# A helical minibinder against a Styela clava glutaredoxin

The starting design was a 65-residue, three-helix minibinder modelled against glutaredoxin-2, mitochondrial-like isoform X1, from Styela clava.

Target sequence: MDTVLMDSGLGFSIKMDKIEQFVNKEIKDNPVVVFSKSWCGYSGMAKTAFKDIGVKPKVIELDKIDDGAKIQQYLAKITGGNTVPRVFVHGKFIGGGSETRSMAKSGKLLELINKGA

Starting binder: DEAELHSLQRFNLDDGEPVALQVRRMRRRMQRAFDRLGFTRRDRRIFIRGWLRGLRRALRARAAR

Co-folded model of the target and the binder:
Amino acid sequence: MDTVLMDSGLGFSIKMDKIEQFVNKEIKDNPVVVFSKSWCGYSGMAKTAFKDIGVKPKVIELDKIDDGAKIQQYLAKITGGNTVPRVFVHGKFIGGGSETRSMAKSGKLLELINKGA
Amino acid sequence: DEAELHSLQRFNLDDGEPVALQVRRMRRRMQRAFDRLGFTRRDRRIFIRGWLRGLRRALRARAAR
Repeated sequence: MDTVLMDSGLGFSIKMDKIEQFVNKEIKDNPVVVFSKSWCGYSGMAKTAFKDIGVKPKVIELDKIDDGAKIQQYLAKITGGNTVPRVFVHGKFIGGGSETRSMAKSGKLLELINKGA
Repeated sequence: DEAELHSLQRFNLDDGEPVALQVRRMRRRMQRAFDRLGFTRRDRRIFIRGWLRGLRRALRARAAR
């Protein structure tokens, strides 16, 4: 795998391709994914929303991985926002912390998870 | 107001002012945002725990410079 330092003619970065592949695979392979920062209040609210309905999400703490900033950049591209959390259910972006908590309180979050959609 | 809570997690602390005064002001801003957004006491507690982790992280980073 070539680094960005060696890529002068290809027109894309190998590191960003790996970032996109990683994110897309996590979203595909896990029923629920929360891209989070361990210090973020809204990320904490999203995690608690899942705990309240008995669901354990795949949590990816962007502040604890080397590629966290690049992952956040890609998430901004595909979701339209650069805040955390970014929450995905069955491959679909459902929102940040507020949206997740609202859906958990209404029962819609558990319903969405159980339908496999 | 949701944007206000996101902004308060960035910890843009001024070196020329005591941290304690800045933290007190941020907590007041946070409380007003909680009121406007209708946060329950539980919601506020959950958010504040994350916020305090962020504050400690920011203070450690400043001390390391």

Helices 1 and 3 of the binder gathered around the target's W39–M45 stretch. Binder L5, H6, F39 and F47 surrounded target Y42, while R53 and R57 lay against target W39. At the edges, binder R42 formed a salt bridge with target D52, and binder D43 paired with target R101 and K105.

Nothing here was measured: the structures were predicted, and each mutation's effect was inferred from how the model rated the interface. Every round began from the best design so far, called the parent.

## Helix 3 and the target's W39–M45 stretch

Round 1 made H6Q/G50Y. Binder H6 had rested on target Y42 and T83, while G50 only grazed target W39, C40 and G41. The pair was predicted to strengthen binding and became the parent. Q6 kept the T83 contact, and Y50 spread across target S38, W39, C40, G41 and G44. Target glycines leave backbone exposed for a flat ring to cover, so the tyrosine probably filled empty space, although its contribution was not separated from that of Q6.

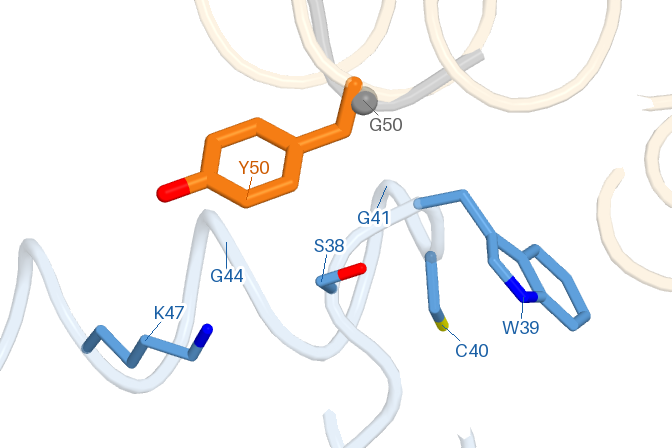
G50Y beside target S38, W39, C40, G41 and G44, with the old side chain in gray, the new one in orange and target residues in blue. The close-ups each come from a single predicted structure, whose polar contacts are dashed; the text follows the consensus of the predictions, so the two can differ.

Round 2 tried I46F/F47M/Y50F, all in helix 3. I46 had covered target G44, M45 and T48, F47 had met G41, Y42 and M45, and Y50 had its newly gained patch. Predicted binding was far weaker. The model could not place the binder reliably, perhaps because three central side chains had been reshaped at once.

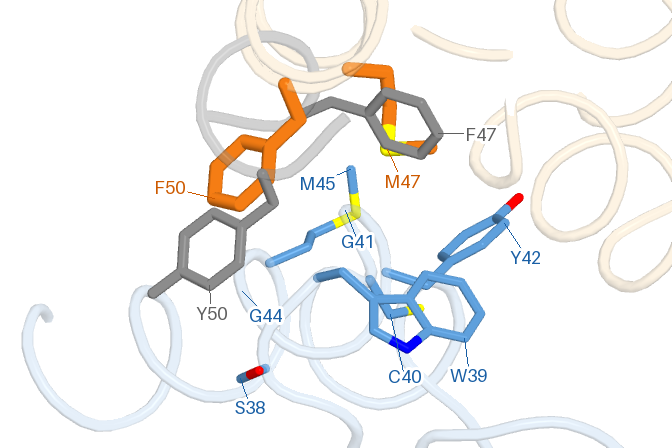
Y50F and F47M near target W39, C40, G41, Y42 and M45.

In round 3, Q9G/F39L/Y50F changed a glutamine that touched target C40 and hydrogen-bonded to the G41 backbone, a loop phenylalanine lying on target Y42 and M45, and the same tyrosine. The calculation strongly disfavored it. G9 only brushed target W39, L39 had no lasting contact, and F50 retained only target G44. A new salt bridge from binder R57 to target D63 evidently did not offset these losses.

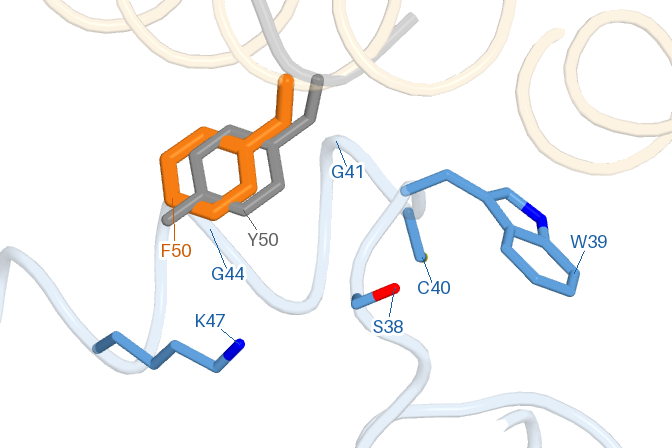
Y50F with target S38, W39, C40, G41 and G44.

Round 4, F39A/F47M, replaced the two phenylalanines that shared target Y42 and M45. It came out far behind in the prediction. M47 preserved the contacts of F47, but A39 lost hold of the target and binder I46 slipped off target M45. That suggests the missing ring at binder position 39 mattered, without clearing the methionine.

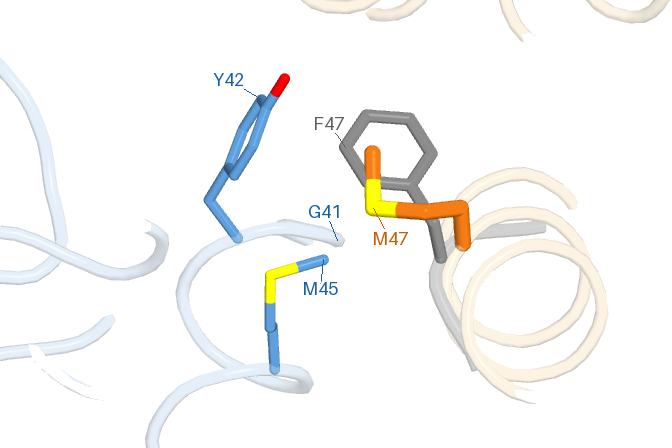
F47M against target G41, Y42 and M45.

## The rim and the loop before helix 3

Round 5 combined E2I/R42H/R57I. E2 had touched target Y42 and hydrogen-bonded to S98, close to the like-charged E99. R42 had paired with target D52, and R57 had lain on target W39. Predicted affinity was much lower. Both isoleucines kept their aromatic partners, but the S98 hydrogen bond vanished, and the shorter, mostly neutral H42 hardly reached target T48 and D52. Losing two polar links probably cost more than relieving the charge repulsion gained.

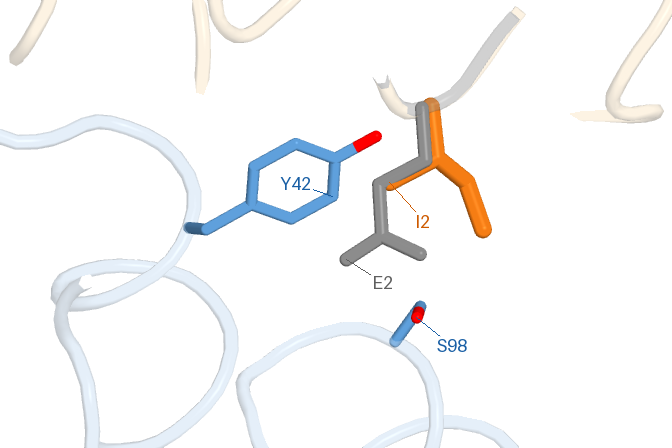
E2I near target Y42 and S98.

Round 6 made L37Q/W51F at two marginal positions: L37 had skimmed target Y42 and R101, and W51 had skimmed target W39. Predicted binding was essentially unchanged, and the parent was kept. Q37 added a hydrogen bond to target Y42, while F51 stayed peripheral. An exposed hydrogen bond may gain little, since water can satisfy the same groups.

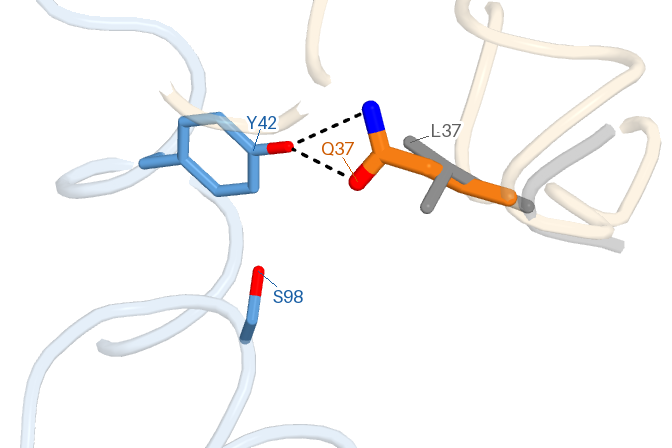
L37Q beside target Y42 and S98.

In round 7, F39T/R53H altered the loop contact with target Y42 and M45, along with an arginine that lay on target W39 and hydrogen-bonded to the S38 backbone. This was predicted to weaken binding greatly. T39 made no stable contact, and H53 kept W39 but lost the hydrogen bond. Both replacements were plausibly too short for their jobs.

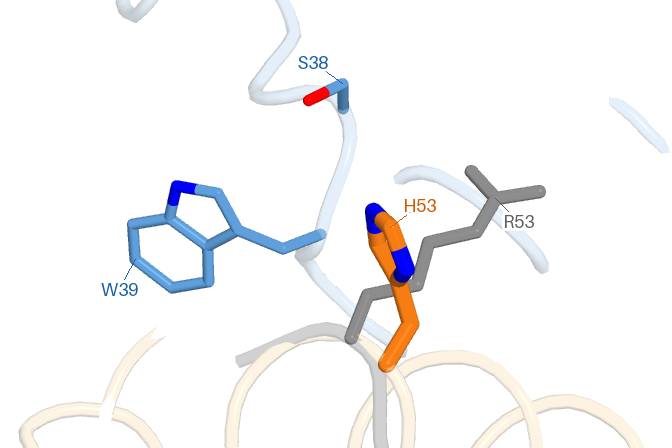
R53H with target S38 and W39.

Round 8 introduced F39L/G54R/R57M. F39 had bridged target Y42 and M45, G54 had just reached target W39, and R57 had rested against it. The variant fell well behind in the prediction. R54 and M57 both contacted W39, but L39 only grazed target R101. Leucine is hydrophobic yet did not reproduce the ring's contacts, which hints that shape and reach mattered here.

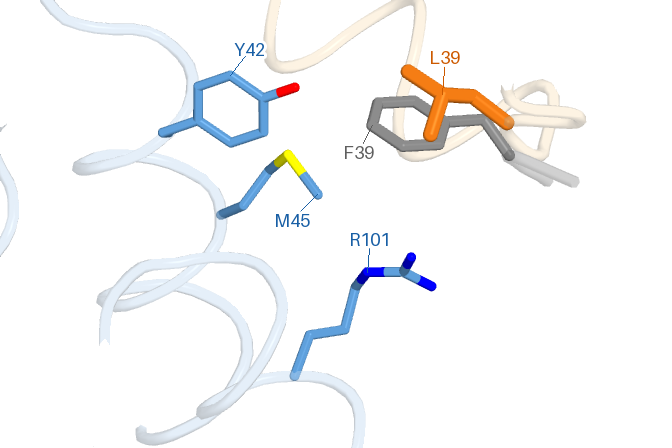
F39L among target Y42, M45 and R101.

## Helices 1 and 3 around target G41 and Y42

Round 9 was E2R/F39A/R57Y, replacing the binder's contacts with target Y42 and S98, with Y42 and M45, and with W39, respectively. Predicted binding was much weaker, and no dependable pose emerged. An arginine might have complemented target E99, but any such benefit could not be judged alongside another loss of binder F39.

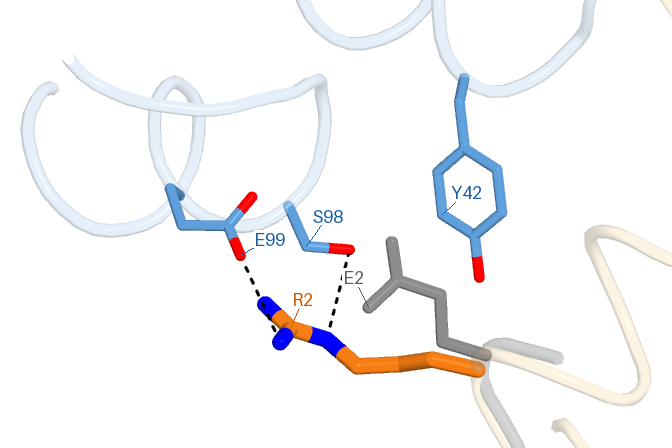
E2R near target Y42, S98 and E99.

Round 10 made Q9R/T40S. Q9 had sat against target C40 with its hydrogen bond to the G41 backbone, whereas T40 had only brushed target R101 and K105. The pair was heavily disfavored by the calculation. R9 lay on target W39 and made neither of the glutamine's contacts, while S40 remained marginal. The likelier culprit was Q9R, since glutamine's length and neutral amide seemed suited to reaching that backbone.

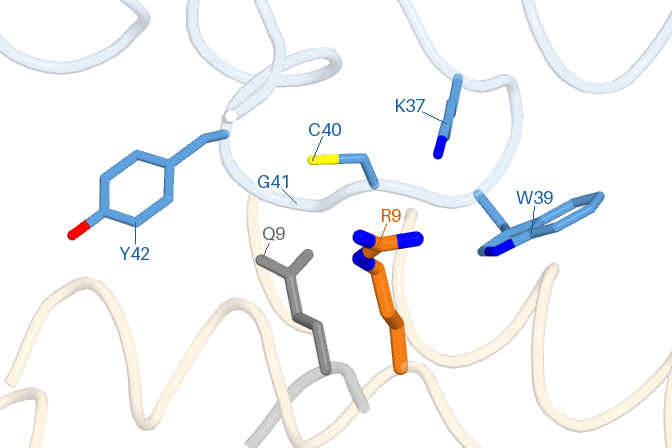
Q9R with target W39, C40, G41 and Y42.

Round 11 brought Q6M/I46M/F47Y. Q6 had touched target T83, I46 had covered G44, M45 and T48, and F47 had sat against G41, Y42 and M45. Predicted affinity dropped sharply. The binder's placement was too uncertain for contacts to explain why, though an added hydroxyl and a more flexible side chain could both disturb a snug hydrophobic patch.

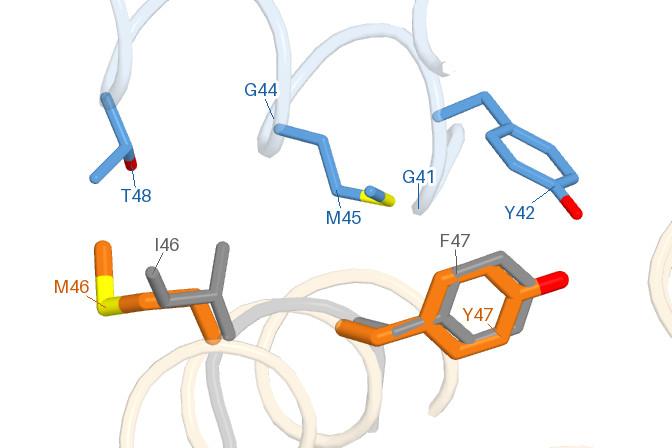
F47Y and I46M near target G41, Y42, G44, M45 and T48.

Round 12, L5R/Q9V/F47H, changed L5 on target Y42, Q9 on C40 and G41, and F47 on G41, Y42 and M45. It too was predicted to weaken binding severely, and it gave no trustworthy pose. Two hydrophobic neighbours of Y42 had become polar, and valine has no side-chain group for hydrogen bonding, so several causes were possible.

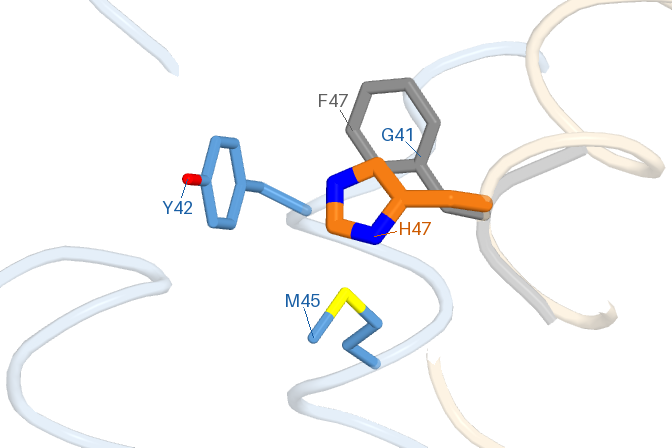
F47H near target G41, Y42 and M45, with the variant overlaid on the parent's pose.

Round 13 tested R42Y/Y50H/R53Y. R42 had formed the salt bridge to target D52, Y50 had covered S38–G41 and G44, and R53 had engaged S38 and W39. The calculation disfavored it by a wide margin. The tyrosine at binder position 42 touched target T48 and hydrogen-bonded to D52, but without a charge. H50 lost target S38 and W39, and Y53 touched both without the backbone hydrogen bond. Although binder R57 gained a salt bridge to target D63, the rings appeared to be poor substitutes.

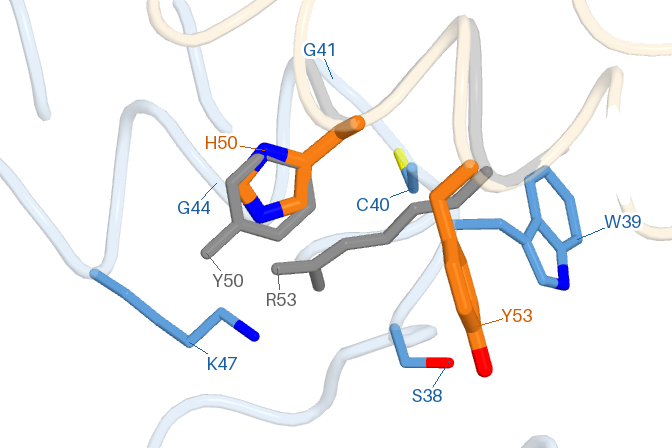
Y50H and R53Y with target S38, W39, C40, G41 and G44.

## The binder's N-terminus, scaffold and central patch

Round 14 made A3P/G16A/R27F, in helix 1, the following loop and helix 2. None of the three had been in regular contact with the target. Predicted binding was stronger, and this variant became the parent. The new side chains stayed off the target too, but the N-terminus rearranged. Binder D1 now met target Y42 and G96 and hydrogen-bonded to the G97 backbone, while E2 gave up its packing on Y42, its bond to S98 and its closeness to E99. Proline near the start of a helix may have steered the first residues, though any of the three mutations could have contributed.

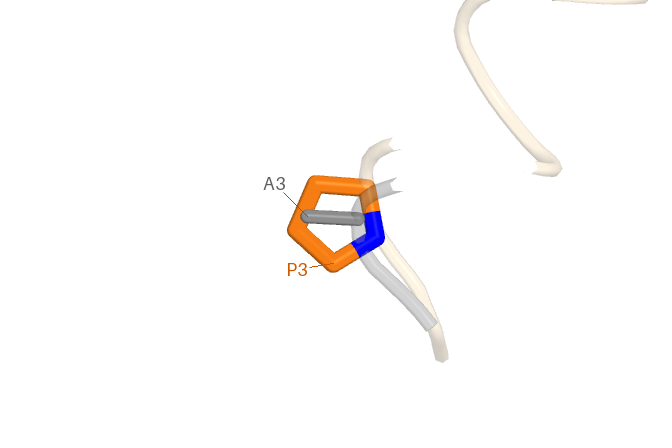
A3P, with no target residue near enough to be drawn.

Round 15 applied F39Q/Y50R/R53F. F39 had lain on target Y42 and M45, Y50 on S38–G41 and G44, and R53 on W39 with its bond to S38. The variant came out far behind in the prediction and could not be positioned with confidence. Removing two interface rings and a hydrogen-bond donor together was probably too disruptive.

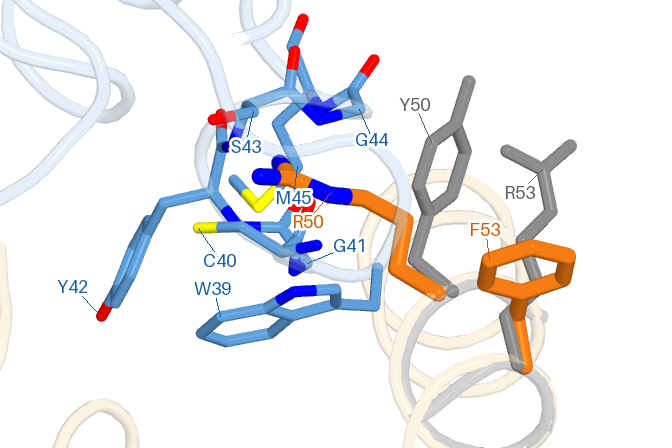
Y50R and R53F near target W39, C40, G41 and G44, with the variant overlaid on the parent's pose.

Round 16 made D1N/E2V. D1 had touched target Y42 and G96 and hydrogen-bonded to G97 and S98, near E99, while E2 had a backbone hydrogen bond to target Y42. Predicted affinity was far lower. N1 no longer held the target, V2 rested on Y42, and binder Q6 lost both its Y42 contact and a hydrogen bond to the target V84 backbone. Target G97 and S98 begin a helix, where free backbone NH groups suit a carboxylate, which may explain why a neutral amide did not stay.

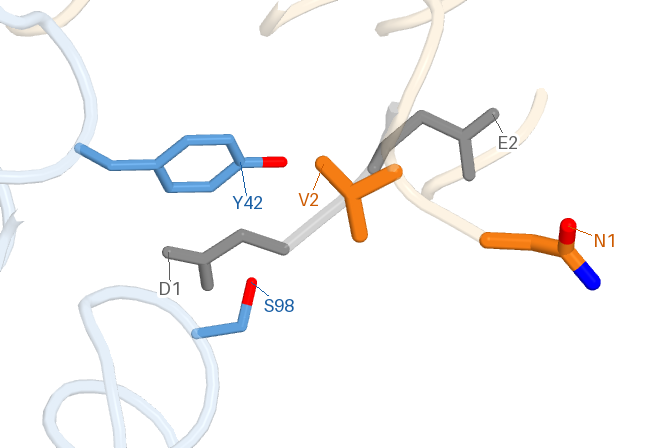
D1N and E2V near target Y42 and S98, with the parent binder overlaid on the new pose.

## What this surface asks of a binder

The best design overall came from round 14 and carried A3P/H6Q/G16A/R27F/G50Y. Its predicted binding was far stronger than that of the start, and its interface was confidently modelled.

Final binder: DEPELQSLQRFNLDDAEPVALQVRRMFRRMQRAFDRLGFTRRDRRIFIRYWLRGLRRALRARAAR

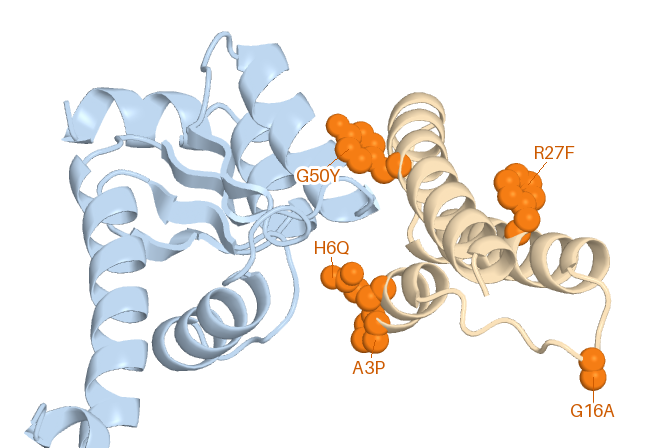
The whole final complex, with the target in pale blue, the binder in pale orange and side chains that differ from the start as orange spheres.

Every round changed several residues, so preferences at single positions remain inferences. The predictions favored a hydrophobic collar of binder L5, F39, I46 and F47 around target Y42 and M45, with Y50 covering the exposed backbone near target G41 and G44. Every variant that replaced F39, F47 or Y50 fared much worse in the calculation, even when the substitution looked conservative.

Around that core, the predictions favored polar side chains with the right reach. Binder Q6 and Q9 bonded to the target backbone at V84 and G41, and binder D1 sat at target G97 and S98 despite the nearby E99. Binder R53 bonded to target S38 and joined R57 on W39. Binder R42 paired with target D52, and D43, which was never varied, with target R101.

The calculations argued against shrinking the central rings, making the collar polar, or trading these hydrogen bonds and charge pairs for packing alone. The favored designs preserved that core, put a large side chain where a glycine had faced the target, and included scaffold changes that accompanied a new seating of the N-terminus.